# Fitting a nanobody around a target tryptophan

A tryptophan on a β-strand, flanked by hydrophobic side chains and an acidic loop, marked the binding site on a TFIIB-type zinc ribbon-containing protein from the Bacteroidota/Chlorobiota group.

Target: MNECKTERNDPYTNNKGTMKRFKDKGELLSHFYDYRIVACPKCSKPVDLQDLKVTCIHCGFNKEFKPVDSWYSLHPITVEIEDFLKISCCGHTLWAMNLEHLDFLERYVESDLRERAPNINKSLASRLPKWIKSKKNRSEILKGISRLRLRLNENNYKSKNTPS

Starting nanobody: QVQLQESGGGLVQPGGSLRLSCTASESLDDFQIVGWYRQISGKERELVARIHIWLGVIDYSDSVKGRFTITRDNTKNTVYLQMNSLKRGDTAVYYCNAYYLGPEPTKEIWGQGTQVTVSS

That tryptophan, target W95, touched all three of the binder's complementarity-determining regions (CDRs). Structures and binding effects alike were computed, not measured, and may be mistaken. Each mutant was compared with the parent sequence, the best design up to that point. All replacements were in the binder, and numbering is sequential along each chain.

## 1. D29S, I53L, W54Y and L101F

In CDR2, W54 nestled among target W95, P129, W131 and I132, while I53 grazed target R127. D29 hydrogen-bonded to the target's K130 backbone, and L101 lay against target T93 and W95. The predicted effect was strongly negative, and no reliable pose emerged. Tyrosine may have underfilled the hydrophobic pocket, although no replacement was tested alone.

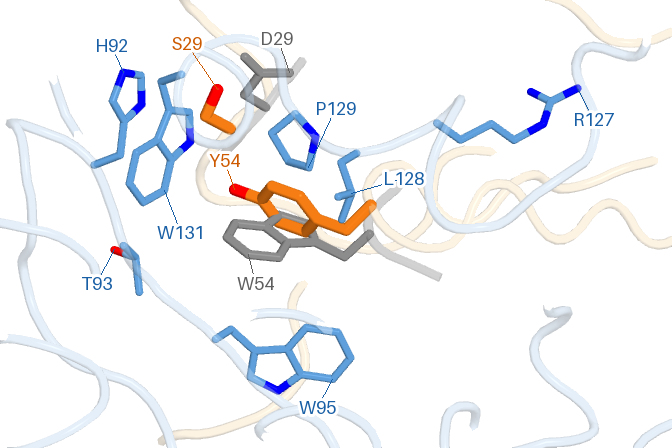
W54Y and D29S overlaid on the parent's pose near target W95 and W131, with old side chains gray, new ones orange and target residues blue. Throughout, dashed lines are the polar contacts of just the one model drawn; some don't hold up in repeat predictions, and the text doesn't count them.

## 2. S27T, D29I, V57I and P105H

In CDR1, S27 had no steady partner and D29 bonded to target K130. V57 touched target L29, and P105 brushed target E82 and K86. The calculation strongly disfavored this mutant and could not place it reliably. Isoleucine's inability to form a side-chain hydrogen bond possibly contributed.

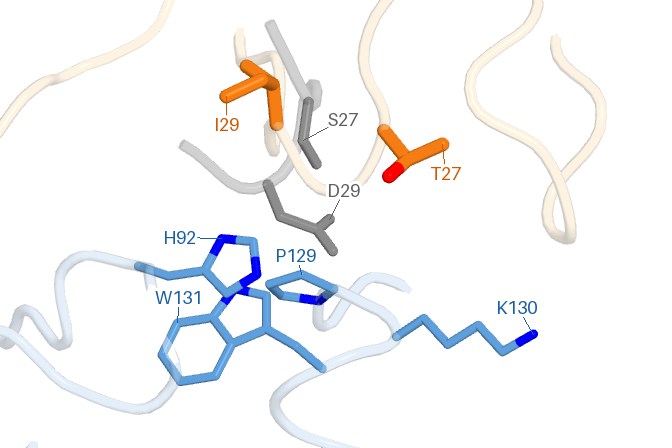
D29I and S27T with target P129, K130 and W131.

## 3. I53Q, G102L and P105M

The backbone of G102, in CDR3, hydrogen-bonded to target K86, whereas I53 and P105 made only glancing contact. The replacements were predicted to weaken binding greatly. The pose became uncertain, and the few original contacts did not explain why.

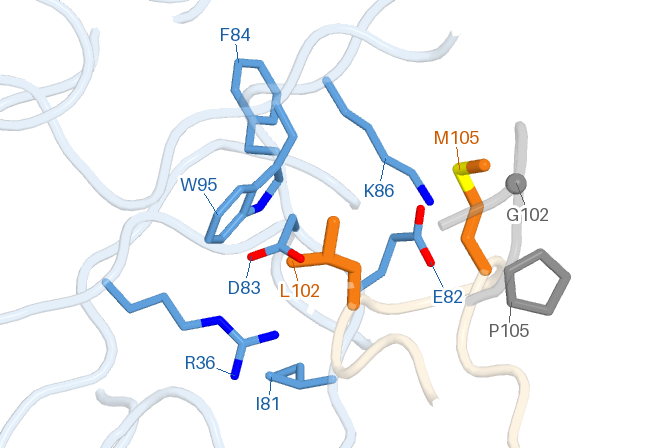
G102L and P105M overlaid on the parent's pose near target E82 and K86.

## 4. Q32W, V57A and L101K

Q32 hydrogen-bonded to target D83 and touched target I77 and W95; V57 met target L29, and L101 target T93 and W95. The predicted effect was negative.

In a shifted pose, W32 rested against target T78 and D83, A57 met target Y72, and K101 formed a salt bridge with target D83. That bridge apparently could not offset the lost hydrogen bonds and W54's separation from target L94 and W131.

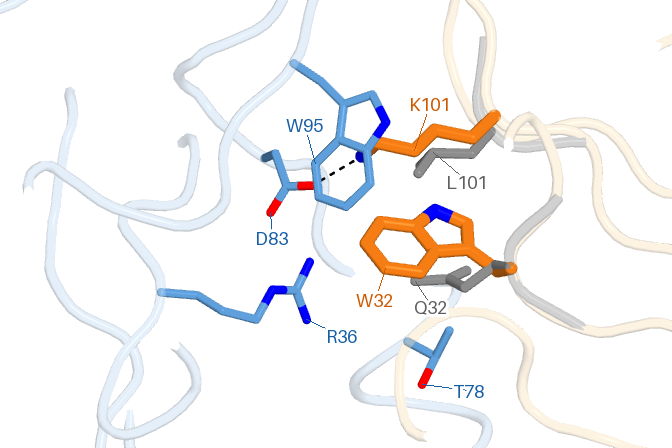
Q32W and L101K near target D83 and W95, with the parent overlaid on the new pose.

## 5. R50F, Y99D and L101D

R50 formed a salt bridge with target D69, Y99 hydrogen-bonded to target E80, and L101 leaned on target W95. This mutant was predicted to impair binding severely. No dependable complex resulted, perhaps because the replacements removed a positive charge and brought two carboxylates toward an acidic loop.

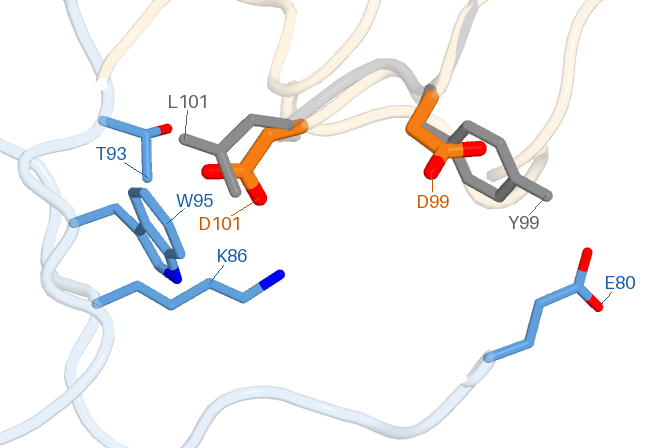
L101D and Y99D overlaid on the parent's pose near target E80 and W95.

## 6. P103L, E104D and E108D

In CDR3, P103 skimmed target T93, E104 brushed target E82 and K86, and E108 sat near the like-charged target E80. The combination was heavily disfavored by the calculation. Its pose was unresolved, a result these marginal contacts left unexplained.

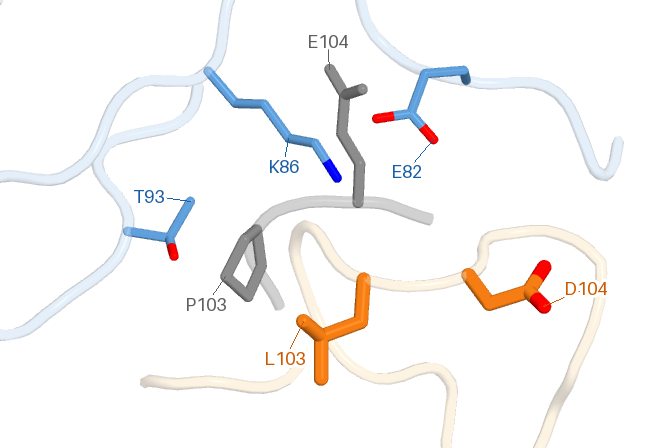
P103L and E104D overlaid on the parent's pose near target E82, K86 and T93.

## 7. D29S, Y99L and L101W

D29, Y99 and the L101 backbone hydrogen-bonded to target K130, E80 and T93, respectively. A large negative effect was predicted, with no trustworthy pose. Leucine lacked tyrosine's hydroxyl, and the new tryptophan may have crowded target W95.

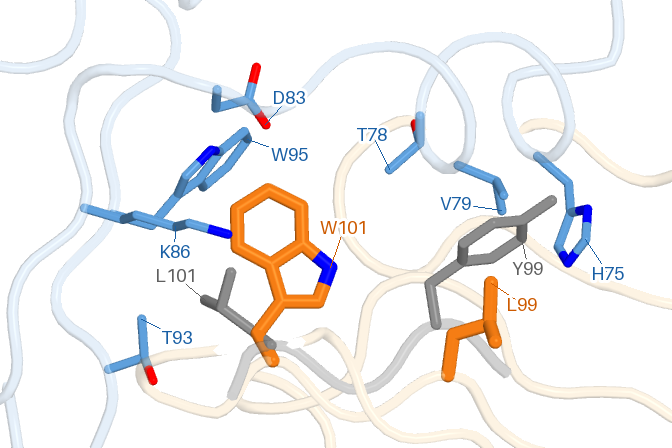
L101W and Y99L with target V79, T93 and W95.

## 8. I51L, W54K, Y99H and G102P

I51 had no steady contact, W54 filled the hydrophobic pocket, and Y99 and G102 bonded to target E80 and K86. The set was predicted to weaken binding sharply, and its placement was uncertain. Burying lysine was probably costly, and proline may have distorted the CDR3 backbone.

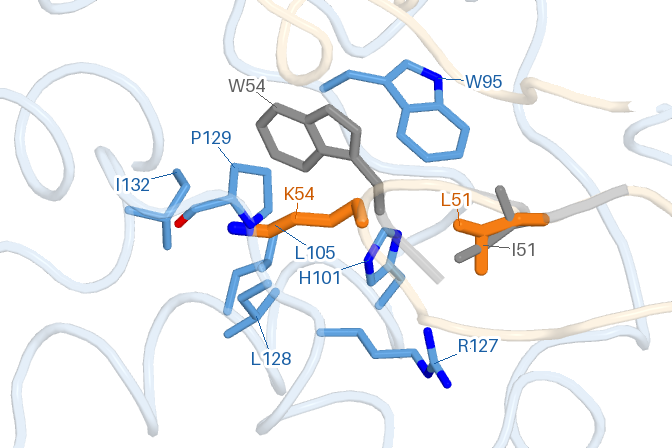
W54K and I51L overlaid on the parent's pose near target W95, P129 and I132.

## 9. H52F, V57F and T106R

In CDR2, H52 touched target I77 and V57 target L29; in CDR3, T106 hydrogen-bonded to target K86. This mutant was predicted to strengthen binding and became the parent sequence.

Both phenylalanines kept the earlier contacts and reached target H75, with F57 also meeting target Y33. R106 formed a salt bridge with target D83, though near the positive target R36, and Y99 moved from target E80 to V79. Broader aromatic packing plausibly contributed.

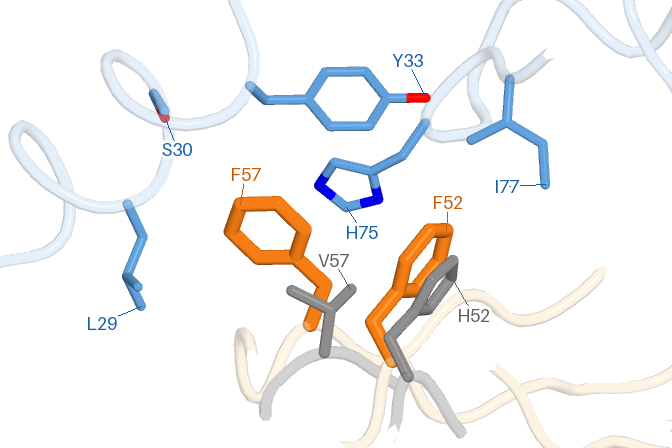
V57F and H52F with target L29, Y33, H75 and I77.

## 10. I33R, I53V, W54T and D59E

I33 rested on target I77, I53 grazed target R127, W54 occupied its pocket, and D59 hydrogen-bonded to target H75. The calculation strongly disfavored the replacements and yielded no credible pose. Threonine probably left a cavity, while arginine brought charge to a nonpolar contact.

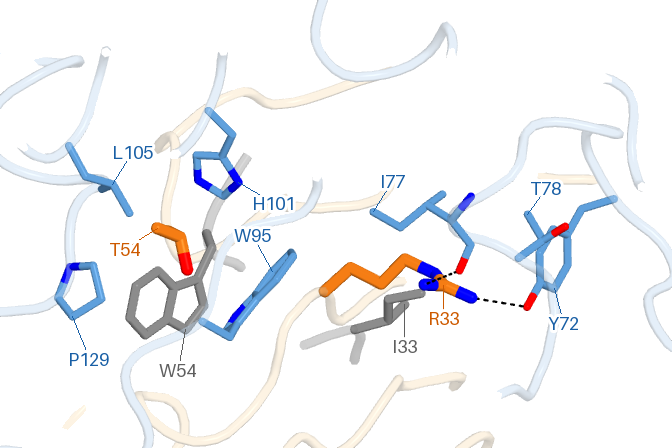
W54T and I33R with target I77, W95 and P129.

## 11. F52L, G102R and R106T

F52 lay against target H75 and I77, G102 now only brushed target K86 and T93, and R106 paired with target D83. The predicted effect was positive, and all three replacements were carried forward.

L52 kept the contact with target I77, the R102 backbone bonded to target K86, and the restored T106 bonded to target E82 and K86. P103 also reached target S88. A better-seated CDR3 may have outweighed the lost salt bridges to target D83 and D69.

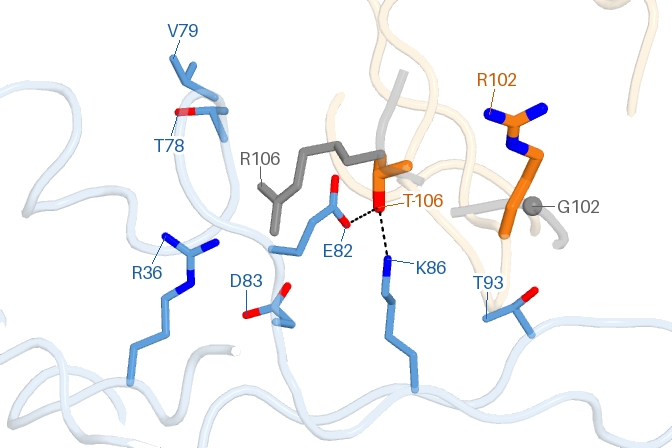
R106T and G102R with target E82, D83 and K86.

## 12. D29G, Y99W and P105A

D29 held target P129 and K130, Y99 covered target T78 and V79, and P105 remained peripheral. The mutant was predicted to impair binding greatly and had no well-defined pose. Glycine may have loosened CDR1, or tryptophan may have fitted poorly against the target loop.

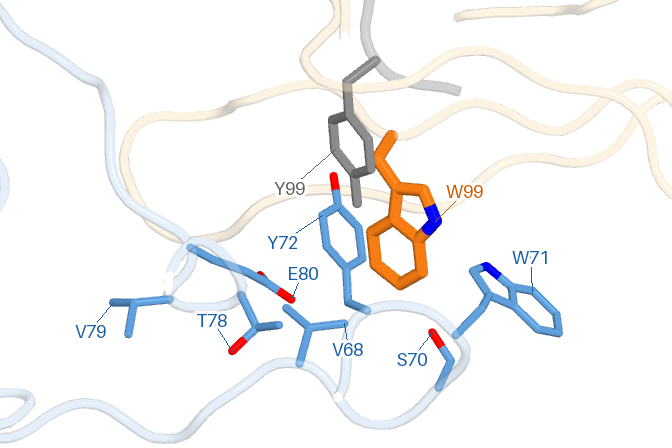
Y99W with target T78, V79 and E80.

## 13. D30R, I53R, L101F and P105A

D30 hydrogen-bonded to target H92, L101 met target T93 and W95, and I53 and P105 scarcely reached the target. The predicted effect was strongly negative, leaving the pose in doubt. Loss of the aspartate's bond and repulsion between R53 and target R127 were possible causes.

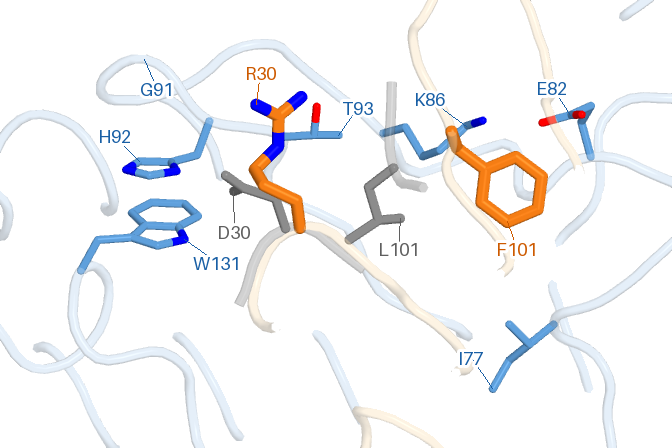
L101F and D30R overlaid on the parent's pose near target H92 and T93.

## 14. D30L, L52Y and Y99S

D30 bonded to target H92, L52 touched target I77, and Y99 lay over target T78 and V79. Binding was predicted to weaken greatly, and no convincing complex formed. The likely costs were leucine's lack of a hydrogen-bonding group and serine's small packing surface.

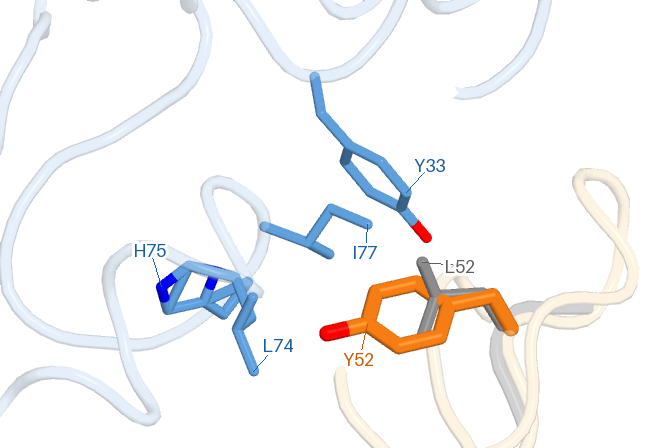
L52Y overlaid on the parent's pose near target Y33, H75 and I77.

## 15. I33V, G56P, Y100K and P105K

I33 touched target T78, G56 grazed target R127, Y100 had no steady partner, and P105 brushed target E82 and K86. The calculation favored this mutant, and its replacements were kept.

The pose shifted, with V33 against target I77 and P56 against the target's helical residues L124 and R127. Neither lysine gained a firm contact. Proline may have added nonpolar surface while stiffening CDR2, although its contribution was not isolated.

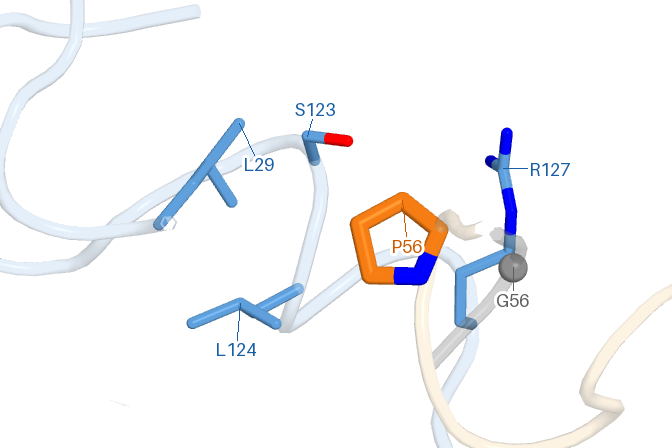
G56P with target S123, L124 and R127.

## What the target wants from a binder

Mutant 15 was the best design, predicted to bind far better than the start. It carried I33V, H52L, G56P, V57F, Y100K, G102R and P105K.

Final sequence: QVQLQESGGGLVQPGGSLRLSCTASESLDDFQVVGWYRQISGKERELVARILIWLPFIDYSDSVKGRFTITRDNTKNTVYLQMNSLKRGDTAVYYCNAYKLRPEKTKEIWGQGTQVTVSS

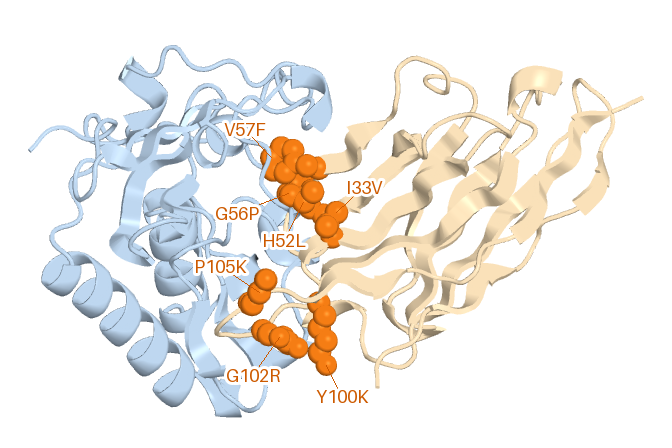
The final complex, with the target pale blue, the binder pale orange and side chains differing from the start as orange spheres.

The predictions favored surrounding target W95 with the binder's pocket-filling W54, aliphatic L55 and L101, and Q32, which also bonded to target D83. They favored extending this core with leucine at 52, proline at 56, phenylalanine at 57 and tyrosine at 99. At the rim, binder D29, D30, T106 and the backbone at 102 supplied hydrogen bonds.

Every mutant that replaced binder D29, D30, I53, W54, Y99 or L101 was disfavored, although always alongside other changes. With that caveat, the predictions argued against shrinking or charging the hydrophobic core, enlarging L101, removing the CDR1 aspartates, or adding carboxylates near the target's acidic loop.